The target is acylphosphatase: MINYHLLVAGRVQGVGFRWATLEIANELGLVGWVKNRADGQVEIVVQGQHAAVRTFLKRIQAGPNRWAQVDRVQVKQENLADFADFSIREGF

The starting binder is a nanobody, numbered sequentially along its chain: QLQLVESGGGLVQAGGSLRLSCTASGSYEYMGWFRQGPGKEREFVAYIRTSTGRTYYADSVKGRFTISRDNAKNTLYLQMNSLKSEDTAVYYCAALSYSGGINEVWGKGTRVTVSS

Modelled complex:
């Protein structure tokens, strides 16, 4: 089990990013959350099996759908947290 | 105009069942249900990808809730069985359309209260 905190920069808001992220996390059996930040970045906390988290990161870096353009992903490993599912945070 | 209209909320006893409906205008790639309990953040409940029929559920509702869609009526359903007090929330229908650009649409919500 590993936990990554991601800050995703680029054309990532208003492009369906959070829904695509939710689908990828569910396909891979991962827990955590995704939200839009006021600075225009998307913030993700993703937790699960190490191989699945690495696959998730690759999918995010490549752009989770055809409308997103990911310029940079800042990654920080954090301590494991208690999550039951993967969710979208913040209104929308 | 893109619209989502929820219905079917109400008061129900613990252990009971309730079926929520969401009538949509327009075509959507993702449709789903979210909920917000008192003093809590909005959380994912279930969604369906309409092009594939794939469904996903939050662990807290898995085995108790079923999401489904009637394509002819353009209506999304949430069948809620074995209801618990922690299911008390305003339930929102939400959808994402790729048709004509990217449009994320939310309903106004329908209240579900589960009494012990």
């Amino acid at each position: 089990m590993i936990n990554y905190h991601l800050l995703v920069a680029g054309r990532v808001q208003g492009v369906g990013f959070r829904w695509a992220t939710l689908e990828i996390a569910n396909e891979l059996g991962l827990v955590g959350w995704v939200k839009n930040r006021a600075d225009g970045q998307v913030e993700i906390v993703v937790q699960g099996q190490h191989a699945a988290v690495r696959t998730f990161l690759k999918r995010i870096q490549a752009g989770p759908n055809r409308w997103a353009q990911v310029d940079r992903v800042q990654v920080k490993q954090e301590n494991l947290a208690d999550f039951a599912d993967f969710s979208i945070r913040e209104g929308f | 105009q893109l619209q989502l209209v929820e219905s079917g909320g109400g008061l129900v006893q613990a252990g009971g069942s309730l079926r929520l409906s969401c009538t949509a205008s327009g075509s959507y790639e993702y449709m789903g249900w979210f909920r917000q309990g008192p003093g809590k953040e909005r959380e994912f409940v279930a969604y369906i990808r309409t092009s594939t029929g794939r469904t996903y559920y939050a662990d807290s509702v898995k085995g108790r809730f079923t999401i489904s869609r009637d394509n002819a009526k353009n209506t999304l359903y949430l069948q809620m069985n074995s209801l618990k007090s922690e299911d008390t929330a305003v339930y929102y229908c939400a959808a994402l359309s790729y048709s004509g650009g990217i449009n994320e649409v939310w309903g106004k919500g329908t209240r579900v209260t589960v009494s012990s």

All structures and outcomes described here come from computational predictions of the binding interface, not from measurement.

## Variant 1: position 96

The binder receives asparagine in place of Leu96, which rests against the target's Gly16 and Trp19. The substitution is expected to reduce affinity, so the starting design remains the current lead. The variant cannot be placed reliably on the target, but a polar amide is probably a poor replacement for leucine on this largely nonpolar patch.

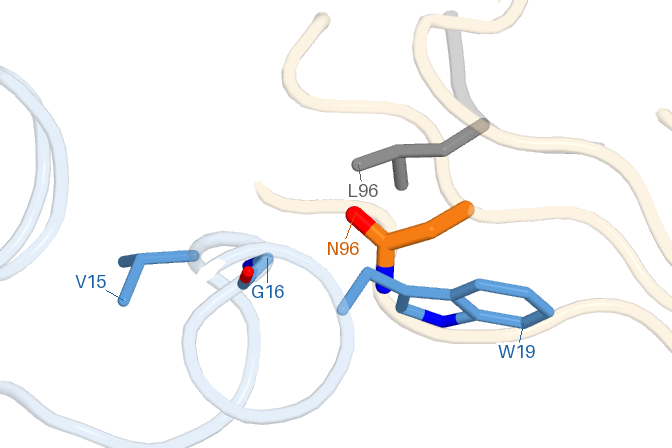
Asparagine (orange) in place of binder Leu96 (gray), with target Val15, Gly16 and Trp19 in blue. Here and below, any dashes link polar atoms that lie close in one sampled model; some don't hold up in repeat predictions, and the text doesn't count them.

## Variant 2: positions 94 and 96

This variant has tyrosine in place of Ala94 and tryptophan in place of Leu96. Both original residues touch target Trp19, and the leucine also meets Gly16. A large reduction in affinity is expected, and the pair is discarded. No dependable binding geometry emerges. Two bulky rings may overcrowd the space around Trp19, although their effects cannot be separated.

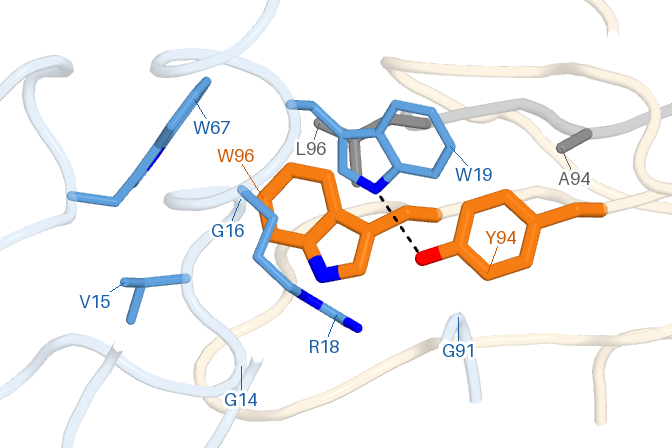
Tyrosine and tryptophan in place of binder Ala94 and Leu96, near target Gly16, Arg18, Trp19 and Trp67.

## Variant 3: position 104

Methionine stands in place of binder Glu104, which forms a salt bridge with target Arg18 and a hydrogen bond with Trp19. This is expected to reduce affinity sharply, and glutamate stays. The modelled complex is uncertain, but methionine is uncharged and a poor hydrogen-bond partner, so the loss of both polar interactions is the likely cause.

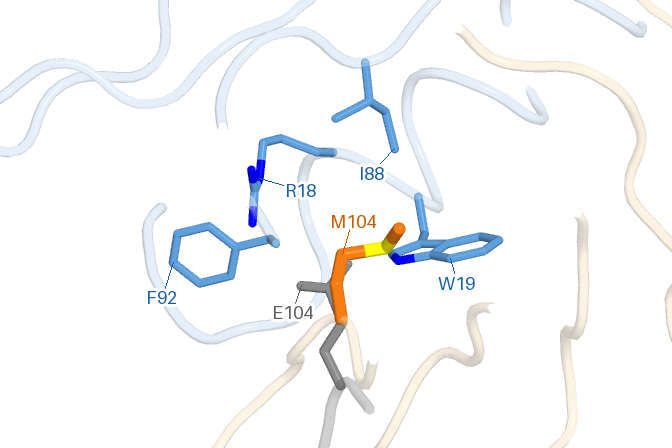
Methionine in place of binder Glu104, laid onto the earlier design's pose beside target Arg18, Trp19, Ile88 and Phe92.

## Variant 4: positions 54 and 102

Lysine in place of Arg54 is combined with proline in place of Ile102. The arginine forms a salt bridge with target Glu27, while the isoleucine lies against target Val15 and Trp67. Together the substitutions are expected to enhance affinity, and the variant becomes the current lead. Pro102 keeps the same partners, whereas Lys54 makes no persistent contact. Proline may stiffen the binder's loop while preserving nonpolar packing, but neither substitution can be credited alone.

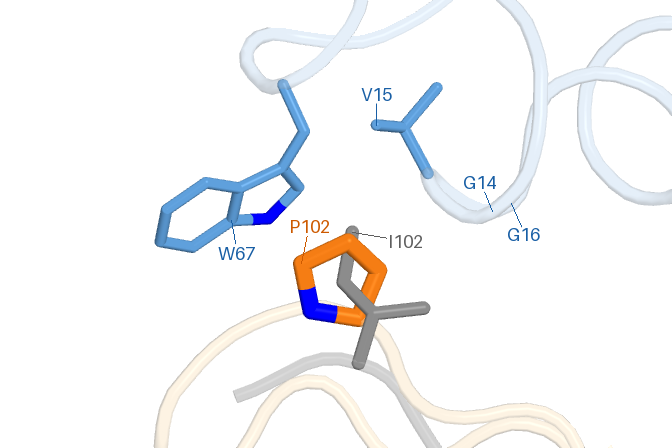
Proline in place of binder Ile102, with target Gly14, Val15, Gly16 and Trp67.

## Variant 5: positions 29 and 102

Here the binder has serine in place of Glu29, which has no stable partner on the target, and valine in place of Pro102, which touches target Val15 and Trp67. Predicted affinity falls, and neither change is kept. The new contacts cannot be assigned with confidence. Since valine is also nonpolar, the loss of proline's rigidity may matter, though the serine could contribute too.

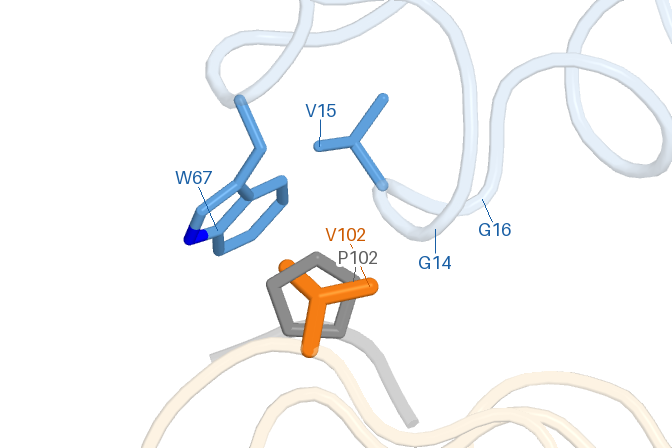
Valine in place of binder Pro102, beside target Val15, Gly16 and Trp67.

## Variant 6: position 103

Lysine is introduced in place of Asn103, a binder residue without lasting contact with the target. The substitution is expected to enhance affinity and joins the current lead. Lys103 likewise finds no steady partner, although a hydrogen bond appears between binder Tyr47 and target Asn26. The local contacts do not explain the gain.

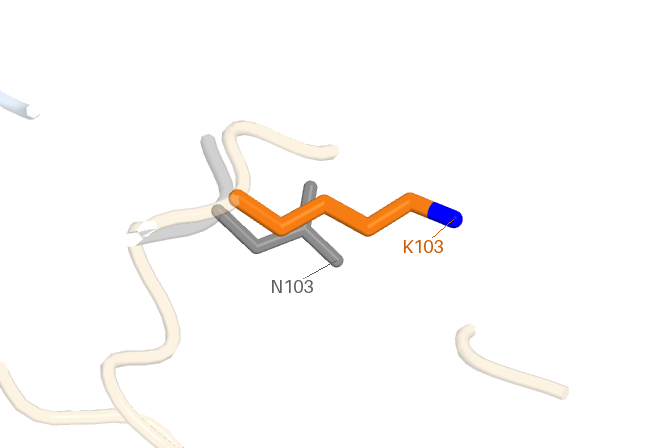
Lysine in place of binder Asn103, with no target residue close enough to be drawn.

## Variant 7: position 30

The variant carries lysine in place of Tyr30, which lies against target Trp19 and Glu23 and hydrogen-bonds to the latter. Reduced affinity is expected, so tyrosine is retained. Lys30 still touches Trp19 and forms a salt bridge with Glu23. Among other shifts, binder Arg42 and Phe44 gain backbone hydrogen bonds to target Glu90 and Ile88, while binder Tyr47 loses its bond to Asn26. The new polar interactions apparently fail to make up for the aromatic ring.

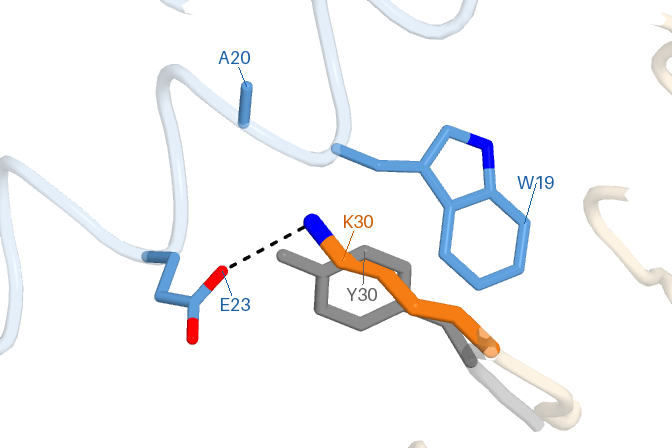
Lysine in place of binder Tyr30, with target Trp19, Ala20 and Glu23.

## Variant 8: positions 30 and 102

Phenylalanine in place of Tyr30 accompanies serine in place of Pro102. The tyrosine touches target Trp19 and hydrogen-bonds to Glu23, and the proline meets target Val15 and Trp67. The pair is expected to reduce affinity greatly and is set aside. No reliable arrangement is predicted. Losing the tyrosine hydroxyl, exchanging proline for a flexible polar residue, or both could be responsible.

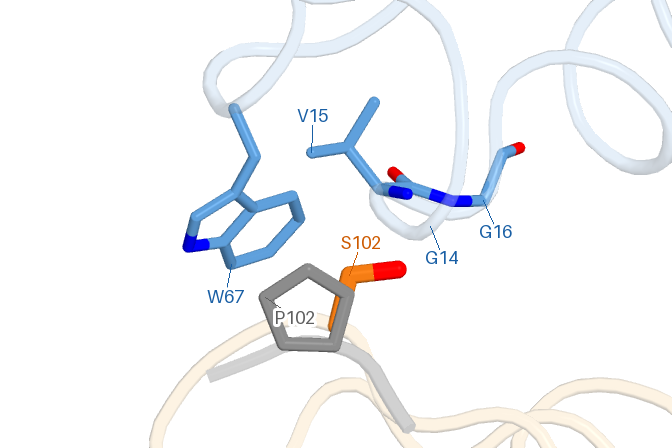
Serine in place of binder Pro102, near target Val15, Gly16 and Trp67.

## Variant 9: positions 96 and 102

The binder takes phenylalanine in place of Leu96, which contacts target Gly16 and Trp19, and aspartate in place of Pro102, which contacts target Val15 and Trp67. With affinity expected to decline, the current lead stands. Phe96 keeps leucine's partners and adds target Gly14 and Val15, but Asp102 holds no steady contact, and binder Asp59 loses its contacts with target Ala84 and Asp85. Lost nonpolar packing at position 102 plausibly outweighs the ring's wider reach.

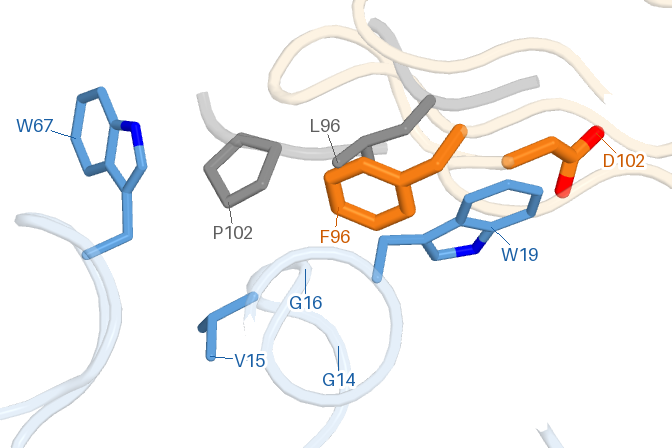
Phenylalanine and aspartate in place of binder Leu96 and Pro102, with target Gly14, Val15, Gly16, Trp19 and Trp67.

## Variant 10: positions 47 and 94

Aspartate in place of Tyr47 is paired with histidine in place of Ala94. The tyrosine rests on target Leu22 and hydrogen-bonds to Asn26, while the alanine touches target Trp19. A steep loss of affinity is predicted, and both substitutions are dropped. The binder's placement is uncertain. A charge beside Leu22 and a larger ring against Trp19 could each disturb the fit to this target helix.

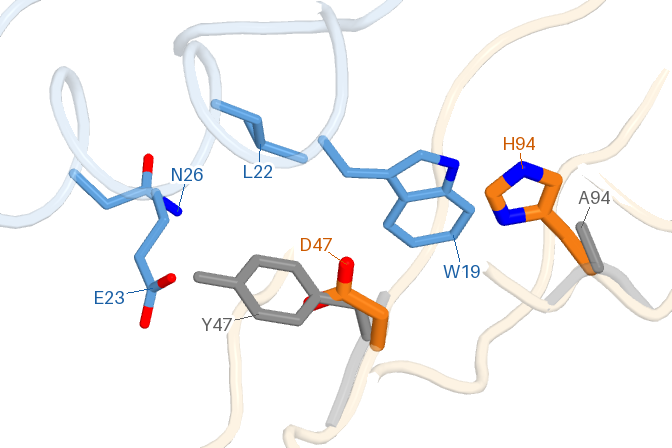
Aspartate and histidine in place of binder Tyr47 and Ala94, laid onto the earlier design's pose with target Trp19, Leu22, Glu23 and Asn26.

## Variant 11: positions 29 and 54

This variant has aspartate in place of Glu29, which lacks a steady target contact, and threonine in place of Lys54, which only grazes target Glu27. It is expected to reduce affinity and is not carried forward. Neither new residue engages the target consistently, so the contacts explain little. Removal of a positive charge near Glu27 is one possible cause.

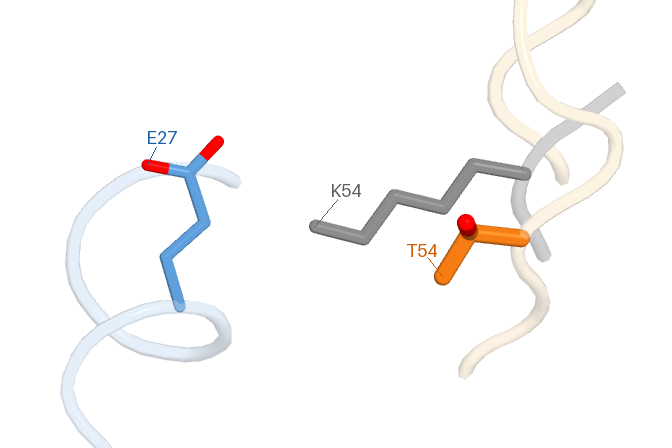
Threonine in place of binder Lys54, with target Glu27.

## Variant 12: position 94

Methionine is tested in place of binder Ala94, whose methyl group meets target Trp19. The expected effect is reduced affinity, and alanine remains. Met94 still touches Trp19, but binder Tyr30, Phe44 and Tyr47 lose interactions with target Glu23, Ser87 and Asn26, respectively. Extra bulk may push neighbouring surfaces apart, which would also fit the variants bearing tyrosine or histidine here.

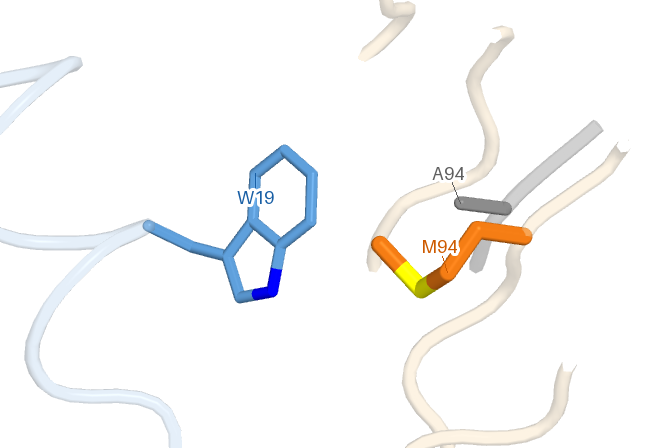
Methionine in place of binder Ala94, beside target Trp19.

## Variant 13: position 56

The substitution is isoleucine in place of binder Tyr56, which leans on target Asn26. Affinity is expected to stay about the same, leaving the current lead unchanged. Ile56 touches both Leu22 and Asn26 of the target, while binder Tyr47 loses its hydrogen bond to Asn26. The position seems to tolerate an aliphatic side chain, perhaps because these changes offset each other.

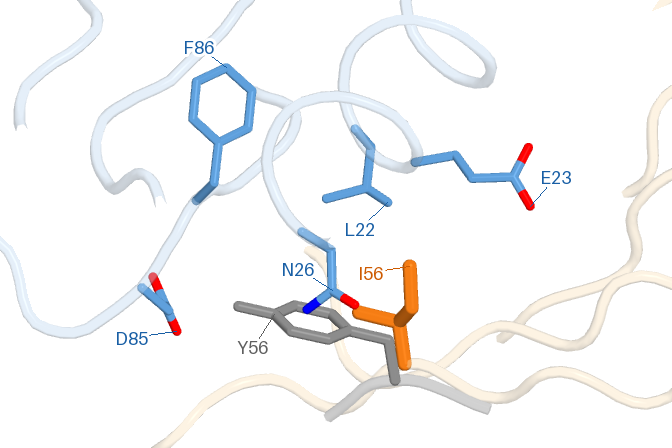
Isoleucine in place of binder Tyr56, with target Leu22, Glu23, Asn26, Asp85 and Phe86.

## Variant 14: positions 31 and 96

Alanine in place of Met31 comes with phenylalanine in place of Leu96. The methionine has no persistent target contact, and the leucine touches target Gly16 and Trp19. The combination is expected to enhance affinity and becomes the current lead. Phe96 covers target Val15 as well as Gly16 and Trp19, and Ala31 just brushes Trp19, although binder Tyr47 loses its bond to Asn26. Broader packing may help when Pro102 is present, as it is not in variant 9, but the smaller residue at position 31 could also contribute.

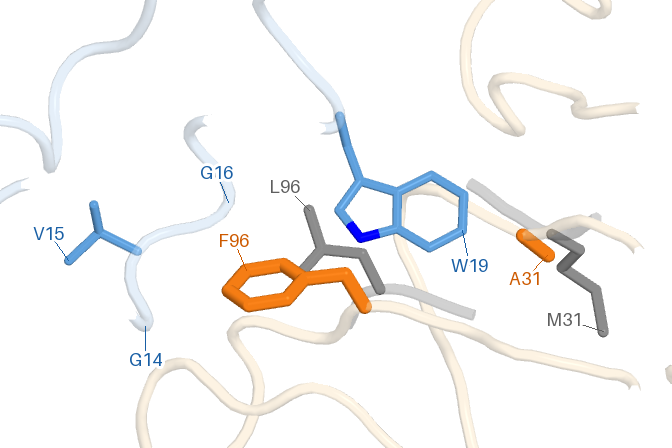
Alanine and phenylalanine in place of binder Met31 and Leu96, with target Gly14, Val15, Gly16 and Trp19.

## Variant 15: position 98

The binder receives proline in place of Tyr98, which hydrogen-bonds to target Asn65 and lies against Trp67. This is expected to enhance affinity greatly, and the variant takes over as the current lead. Pro98 keeps the Trp67 contact without the hydrogen bond. Binder Glu29 and Tyr30 now reach target Trp67 and Ala20, respectively, and binder Tyr47 bonds to Glu23. Meanwhile, binder Phe96 leaves Trp19, and binder Tyr56 loses a hydrogen bond to the backbone of target Phe86. Proline probably restrains the loop in a shape that seats the binder better overall.

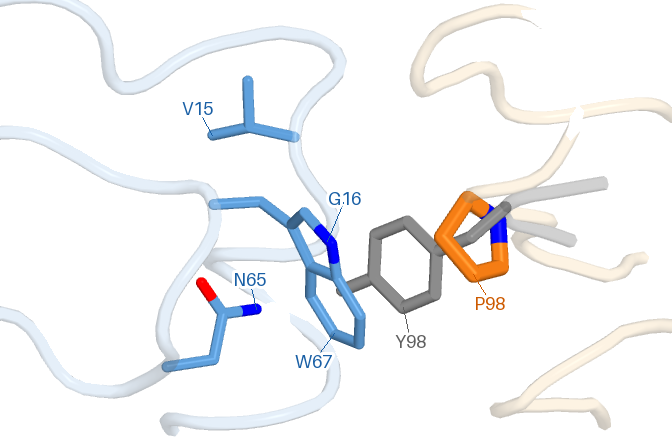
Proline in place of binder Tyr98, with target Val15, Gly16, Asn65 and Trp67.

## Variant 16: position 96

Tyrosine is introduced in place of binder Phe96, which now sits against target Val15, Gly16 and Trp67. A large drop in affinity is expected, so phenylalanine is kept. Tyr96 retains these partners and adds target Trp19, so the contacts alone do not account for the result. Burying a hydroxyl in nonpolar surroundings may be costly, in keeping with the outcome for asparagine here.

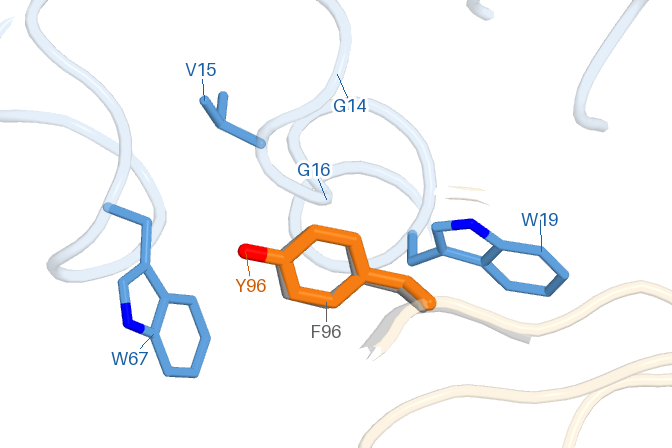
Tyrosine in place of binder Phe96, with target Gly14, Val15, Gly16, Trp19 and Trp67.

## The resulting design and the target's preferences

The best design overall is variant 15: QLQLVESGGGLVQAGGSLRLSCTASGSYEYAGWFRQGPGKEREFVAYIRTSTGKTYYADSVKGRFTISRDNAKNTLYLQMNSLKSEDTAVYYCAAFSPSGGPKEVWGKGTRVTVSS

It carries Ala31, Lys54, Phe96, Pro98, Pro102 and Lys103. Its interface is modelled with confidence, and its predicted affinity is far higher than that of the starting design.

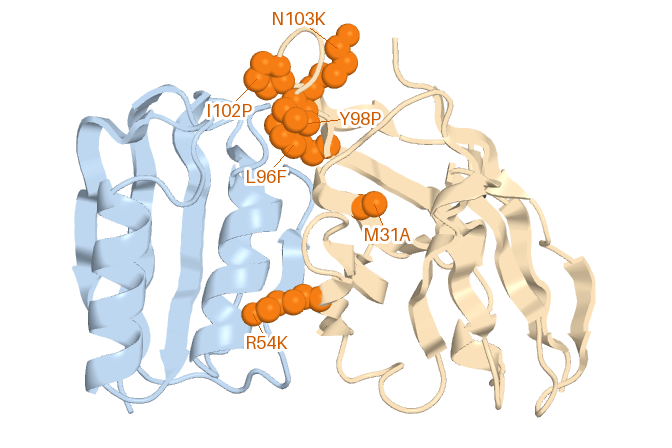
The whole final complex, with the target in pale blue, the binder in pale orange and the side chains that differ from the start as orange spheres.

The predictions favor a binder that surrounds target Trp19 without crowding it. Binder Tyr30, Phe34 and Tyr47 supply aromatic surface there, while position 94 is best kept as small as alanine. Charged residues on the same target helix are met by complementary partners. Binder Glu104 pairs with Arg18 and hydrogen-bonds to Trp19, and binder Arg49 and Lys54 pair with Glu23 and Glu27 in the final model. Binder Phe44 and Tyr56 help cover target Leu22, with isoleucine tolerated at position 56.

Against the target loops bearing Val15, Gly16 and Trp67, the predictions favor nonpolar side chains on a restrained backbone: phenylalanine at binder position 96 and proline at 98 and 102. The evidence is clearest for Pro98, since position 102 is only ever changed alongside another. Lysine is also favored at binder position 103, for no evident structural reason. The predictions argue against polar groups at 96 and probably 102, bulk at 94, lysine at 30 and loss of the carboxylate at 104.